A tyrosine on a helix of the MobA/VirD2-like nuclease domain-containing protein from Eubacteriales marked the site for a 65-residue minibinder, beside strands bearing histidines and isoleucines. All structures and binding changes here came from a computational model judging predicted interfaces, not from measurement.

Target: MAITKIHPIKSTLNLAIDYIVNGDKTDEQLLVSTHKCHQSTAHTQFLRTRVEAGTKGTVLARHLIQYFLPGETTPETAHRIGLELCKKILKDEYEFVLSTHIDKGHIHNHIIFNNVNMVTRKCYQSNKKSYHKIRYQSDKLCKEN

Starting design: SDSEEDEEFERNQEEFEKKMIELMKIRAEIQKLKAEGGDDPENKKEIKKLKKKAKKIWDEILAIP

Structure prediction before any mutation:
């Protein structure tokens, strides 16, 4: 199974994206996928989407982590689980970057997604209800894989 | 109540964000030391210390409700 955590990103979006896509190259393996953005320009694309939507408020993006227990998964399976989780929660309506970090048997997913829905132009609502959905979907996907 | 649970949830997210920022800074310092000479004994010692601190922060993040 996986432990899930989520937090807002208010001012460090380019640092957060750099962290998850580059990691520590000498100590970690990385698998990276993106949706509706390019890895090298995701920060600028997120900000452009916010401007075009007329978004107000301080939250730029959300950082979601799935931490897998040792021995529970493989890199490819964890990455596929992360992609399916994004599909279930974000419904192809949000720009995101997914990175799977593999460090000496410790596997975790990092997902950074825009706070703005590209279709509705509304902000993602982060509350206990939406967090329960994420945990539920993560656990379900882990059991299925 | 739902309102009190949402406020606690927000406080937990803010704590997680602060710890994640700290973790990103530690990772950047490790990368800097490796670029300056990862084989240097003094850099290896500092990297080991920083990795230990990073692990502690990860454990704290995972413990947040």
């Amino acid at each position: 199974m996986a432990i899930t955590k989520i937090h807002p990103i208010k001012s460090t979006l380019n640092l957060a994206i750099d962290y998850i896509v580059n990691g520590d190259k000498t100590d970690e393996q990385l698998l990276v996928s993106t949706h509706k953005c390019h890895q090298s320009t995701a920060h600028t694309q997120f900000l452009r989407t916010r401007v075009e939507a007329g978004t107000k408020g301080t939250v730029l993006a959300r950082h979601l982590i799935q931490y897998f227990l040792p021995g529970e998964t493989t890199p490819e399976t964890a990455h596929r689980i992360g992609l399916e989780l994004c599909k279930k929660i974000l419904k192809d309506e949000y720009e995101f970057v997914l990175s799977t970090h593999i460090d000496k048997g410790h596997i975790h997913n990092h997902i950074i997604f825009n706070n703005v829905n590209m279709v509705t132009r509304k902000c993602y609502q982060s509350n206990k209800k939406s967090y329960h959905k994420i945990r539920y979907q993560s656990d379900k996907l882990c059991k299925e894989n | 109540s739902d309102s009190e649970e949402d406020e606690e949830f927000e406080r937990n997210q803010e704590e997680f964000e602060k710890k994640m920022i700290e973790l990103m800074k530690i990772r950047a310092e490790i990368q800097k030391l490796k670029a300056e000479g990862g084989d240097d004994p003094e850099n290896k010692k500092e990297i080991k210390k920083l990795k230990k601190k990073a692990k502690k922060i990860w454990d704290e993040i995972l413990a947040i409700p």

The binder's first helix ran from target K128 past H7 to that tyrosine, Y19, while its second helix met the strands. The opening variant changed Q to E at position 13 and M to F at position 20. It outperformed the start in silico and became the current lead. Binder E13 kept the hydrogen bond to target S126, while F20 retained target H7, Y19 and H63 and added A16. A flat ring plausibly suited these aromatic neighbours, though neither change was tested alone.

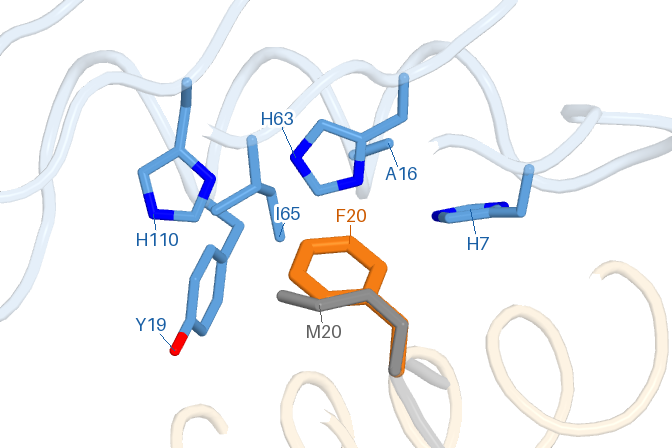
M to F at position 20 near target H7, A16, Y19 and H63, with old side chains gray, new ones orange and target residues blue. The close-ups each come from a single predicted structure, whose polar contacts are dashed; the discussion ignores those that don't recur across predictions.

Changing R to Y at position 27 and W to D at position 58 gave a variant that underperformed in silico. Binder Y27 touched target Y19 and D24 but lacked the arginine's salt bridge to D18. On the second helix, the tryptophan had covered target I65, H108 and H110, whereas the short, charged aspartate held no lasting contact.

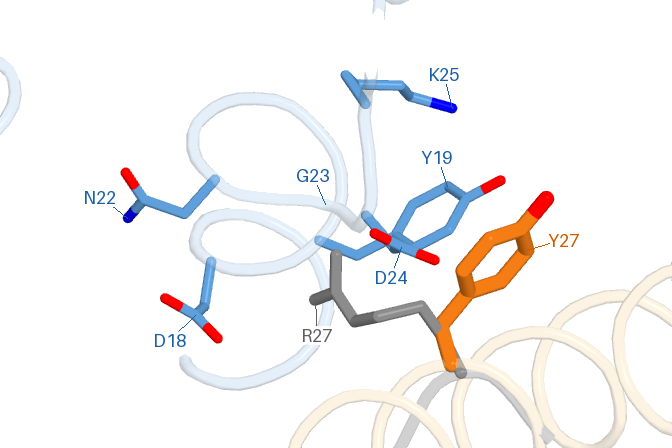
R to Y at position 27 near target D18, Y19 and D24.

Next came F to Y at position 9, E to K at 14, F to Y at 16 and F to L at 20. This variant underperformed severely in silico and could not be placed reliably. Binder E14 had made no stable contact, but the phenylalanines had lain against target Y131, I6 and H63, respectively. Added hydroxyls or the lost ring may have spoiled the fit.

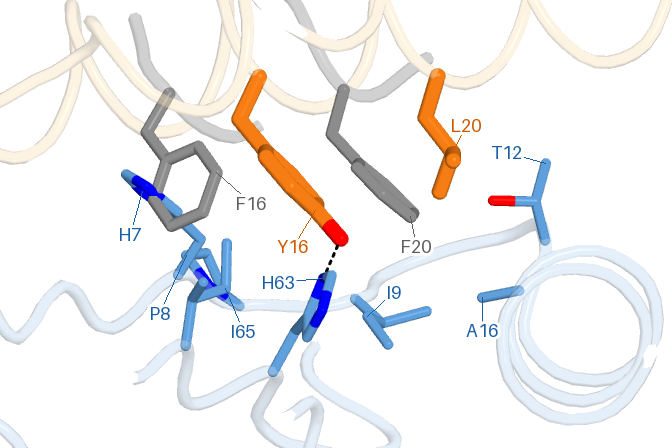
F to Y at position 16 and F to L at 20, with target H7, H63 and I65.

A variant with E to Q at position 10, M to L at 24, K to M at 25 and R to Y at 27 outperformed the current lead in silico and replaced it. Binder Q10 made no lasting contact, M25 grazed target T12 and L15, and L24 kept the methionine's partners, L15, A16 and Y19. Binder Y27 now reached target L15 alongside Y19 and hydrogen-bonded to D18, perhaps extending the nonpolar patch. Its earlier setback therefore probably owed more to the missing W58.

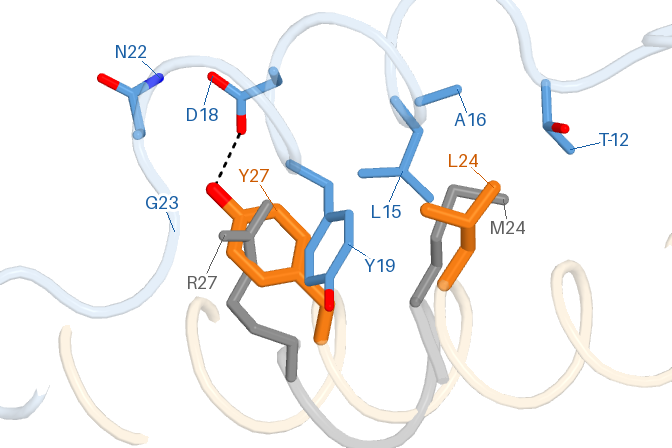
R to Y at position 27 and M to L at 24, with target L15, D18 and Y19.

With E to G at position 5 and F to R at 16, the design underperformed heavily in silico. No dependable pose emerged. Binder E5 had only brushed target K128, while F16 had rested against K5, I6, H7 and I65. Arginine may have brought unwelcome charge near target K5, and glycine could have loosened the helix.

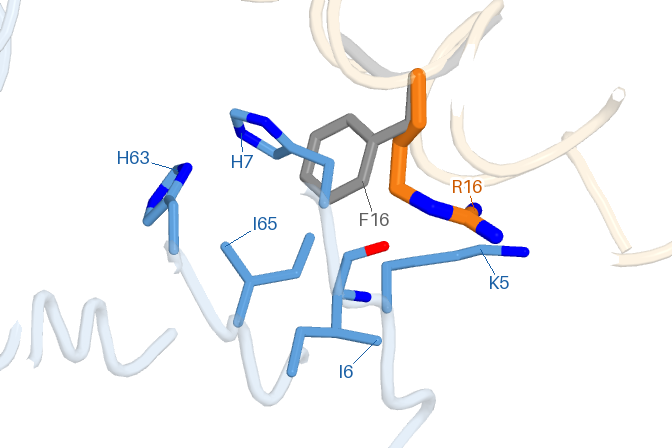
F to R at position 16, overlaid on the lead's pose near target K5, H7 and I65.

Changing E to D at position 5 and E to V at 13 left performance in silico about level, and the lead stood. Binder D5 formed a salt bridge with target K128, while V13 kept H7 but lost P8 and the hydrogen bond to S126. Gain and loss may have cancelled.

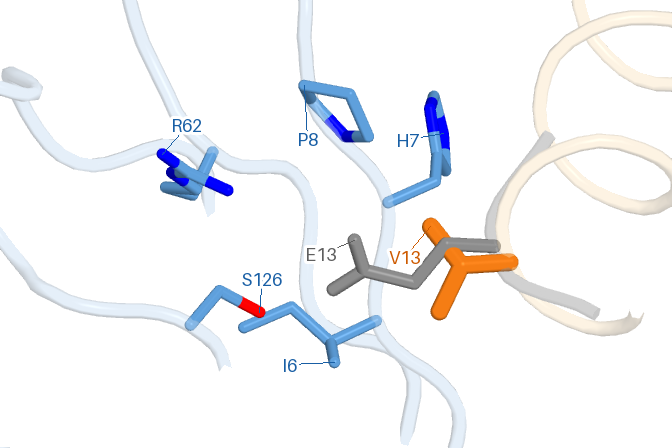
E to V at position 13 near target H7, P8 and S126.

The pairing of F to L at position 20 with I to T at 64 underperformed by a wide margin in silico. Binder T64, in the terminal loop, kept the backbone hydrogen bond to target K5 and added another. Binder L20, however, lost target H7 and Y19, keeping only H63, which suggested that leucine could not span the space the ring had filled.

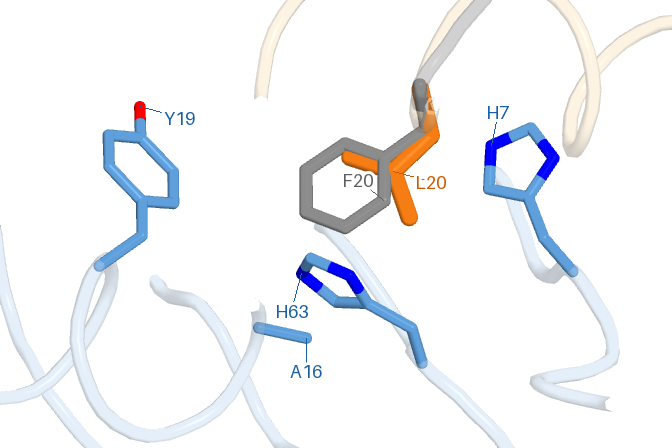
F to L at position 20 near target H7, Y19 and H63.

Another variant combined L to R at position 23, L to M at 24, Y to A at 27 and K to Y at 34, and underperformed in silico. Binder R23 gained a hydrogen bond to target Y19, and M24 preserved the leucine's contacts. But A27 reached only target Y19, and binder positions 34 and 51 lost their salt bridges to the target's acidic loop, plausibly outweighing that gain.

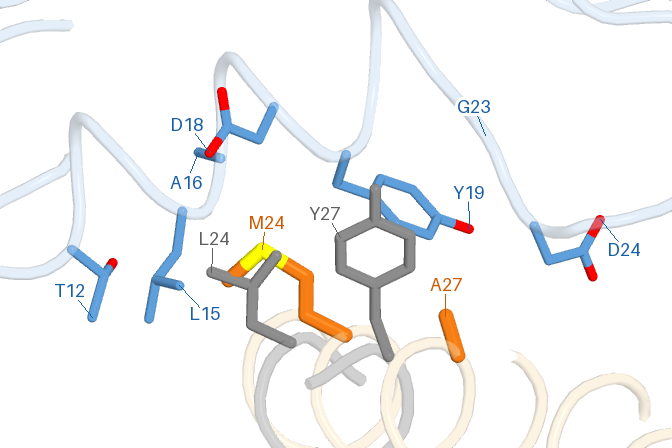
L to M at position 24 and Y to A at 27, with target L15, D18 and Y19.

Marked underperformance in silico followed E to D at position 5, D to R at 6, F to I at 20 and Q to H at 31. Binder D5 and H31 met target K128 and K25, respectively, but R6 lost the aspartate's hydrogen bond to the K128 backbone. Binder I20 held only target H7, again suggesting that a branched aliphatic group replaced the ring poorly.

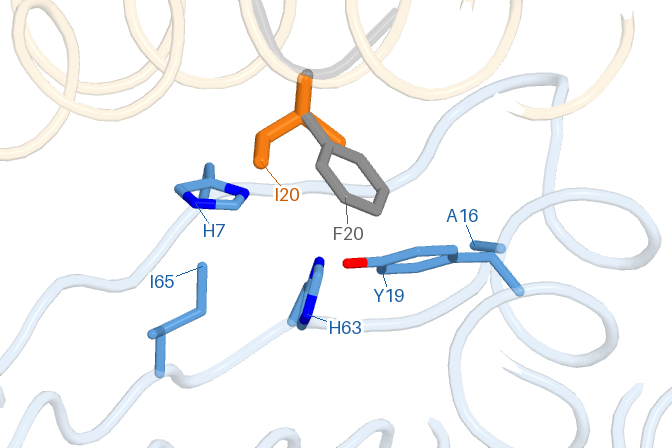
F to I at position 20 near target H7, Y19 and H63.

The next variant carried F to V at position 9, L to F at 24, I to F at 64 and P to A at 65. It underperformed sharply in silico. The smaller binder V9 lost target I6, S126 and K128, and the binder's tail gave up its backbone hydrogen bond to K5. Binder F24 traded target L15 for H63, possibly crowding F20, which left Y19.

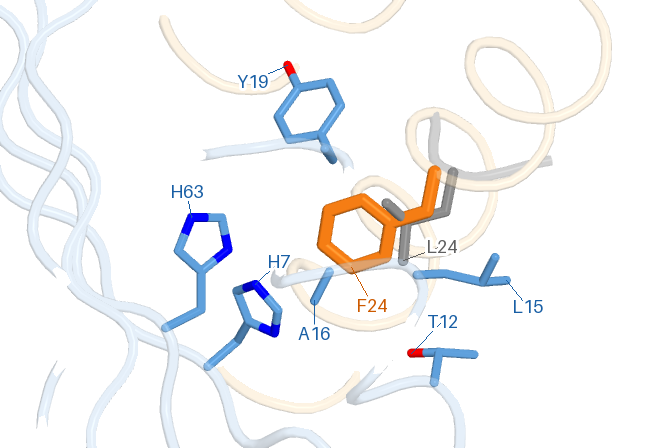
L to F at position 24 near target L15, Y19 and H63.

Changing F to Q at position 16 and K to Y at 34 roughly matched the current lead in silico, without displacing it. Binder Q16 lost target I65 but hydrogen-bonded to the I6 backbone, and Y34 exchanged a salt bridge to target D24 for contact with K25 and T26. The ring at position 16 seemed dispensable.

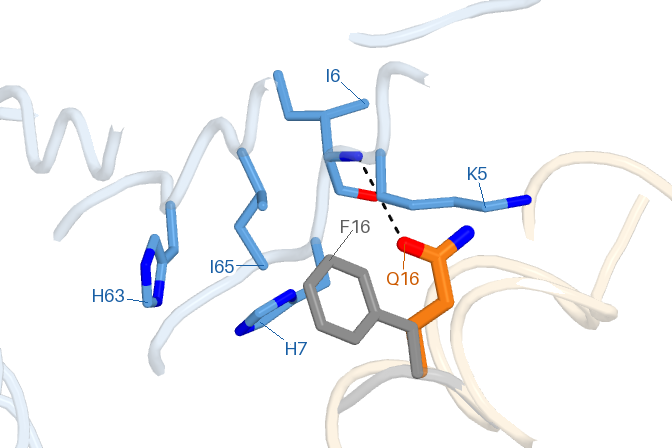
F to Q at position 16 near target K5, I6 and H7.

A variant with F to M at position 16 and L to G at 62 also ran about even in silico and was not kept. Binder M16 retained only target K5 and H7, while G62 lost Y67 but made a backbone hydrogen bond to K5. New contacts between binder E17 and target K10 may have compensated.

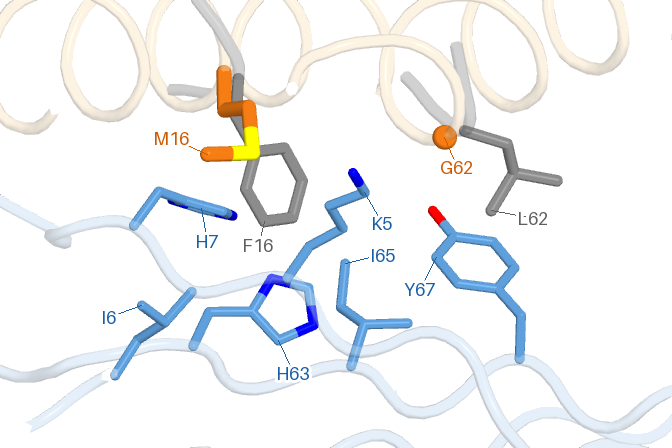
F to M at position 16 and L to G at 62, with target K5, H7 and Y67.

Changing L to F at position 24 and P to V at 65 produced a design that underperformed in silico. Binder V65, like the proline, merely skimmed target K5. Binder F24 added target H63 to its contacts, but F16 lost I6 and I65, suggesting that the extra bulk disturbed the helix's seating.

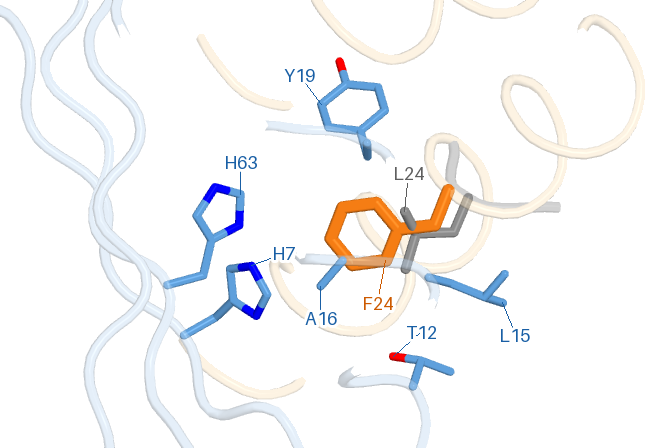
L to F at position 24 near target L15, A16, Y19 and H63.

With D to L at position 6 and L to Y at 24, the variant underperformed drastically in silico. Its placement was too uncertain to assign contacts. Leucine's side chain could not reproduce binder D6's hydrogen bond to the target K128 backbone, and tyrosine was probably too large for the spot against target L15, A16 and Y19.

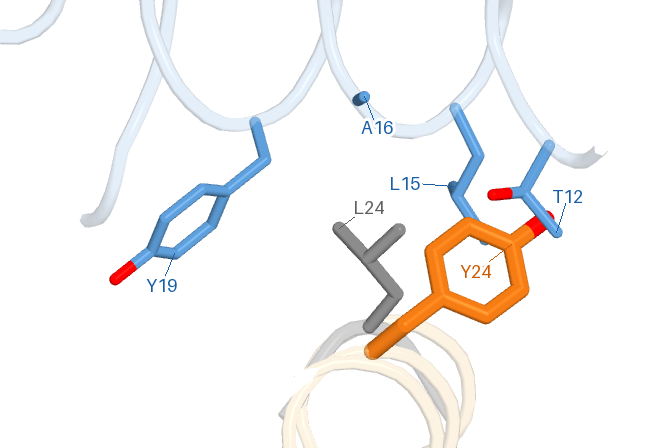
L to Y at position 24, overlaid on the lead's pose near target L15, A16 and Y19.

The combination of D to E at position 6 and F to G at 16 outperformed the current lead in silico and took its place. The longer binder E6 kept the bond to target K128 and added N127. Binder G16 only grazed target H7, but E17, F20 and L23 gained target K10, A16 and Y19, respectively. Removing the ring may have let the helix settle, although the two changes could not be separated.

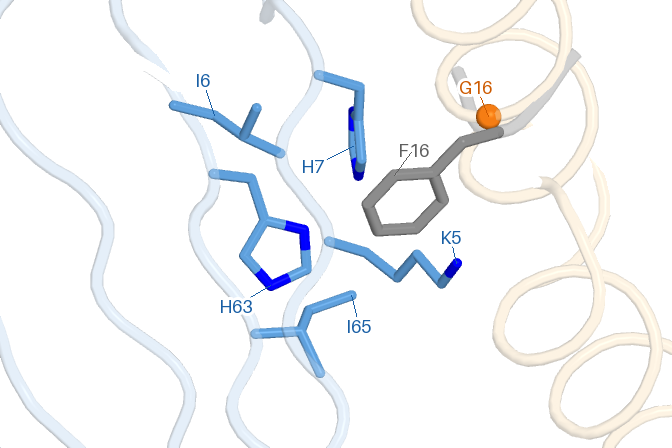
F to G at position 16 near target K5, I6, H7 and I65.

A variant with E to Q at position 5, F to P at 9, L to K at 24 and W to F at 58 underperformed in silico. Binder F58 kept the tryptophan's partners, and K24 gained hydrogen bonds to target S11 and T12 but left Y19. Binder Q5 lost the salt bridge to target K128 and P9 lost nearly all contact, perhaps because proline disrupted the helix.

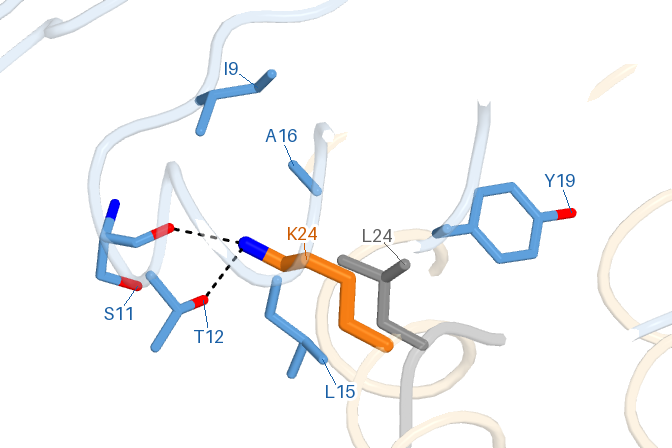
L to K at position 24 near target S11, T12, L15 and Y19.

The best design thus carried E6, Q10, E13, G16, F20, L24, M25 and Y27. It far outperformed the start in silico, with a confidently predicted interface.

Final design: SDSEEEEEFQRNEEEGEKKFIELLMIYAEIQKLKAEGGDDPENKKEIKKLKKKAKKIWDEILAIP

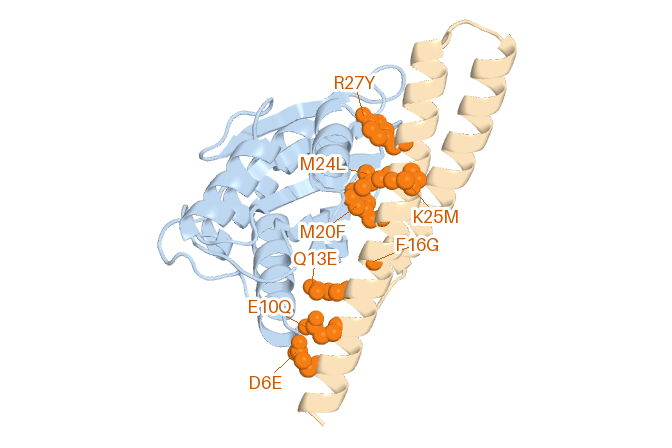
The final complex, with the target pale blue, the binder pale orange and side chains differing from the start as orange spheres.

For this target, the predictions favored phenylalanine at binder position 20, among target H7, Y19 and H63, a medium-sized nonpolar residue at 24, and tyrosine at 27, against target L15, D18 and Y19. Large aromatics at binder positions 9 and 58 covered target Y131 and the I65, H108 and H110 surface, respectively. Around these, acidic binder residues at 5, 6, 13 and 17 engaged the target's basic residues and loops, while lysines at 34 and 51 met target D24 and D27. Binder position 16 needed no ring.

Although changes always came in groups, the predictions argued against branched aliphatics at binder position 20, aromatics or lysine at 24, arginine or tyrosine at 16, replacing F9, losing the acid at 6, and aspartate at 58.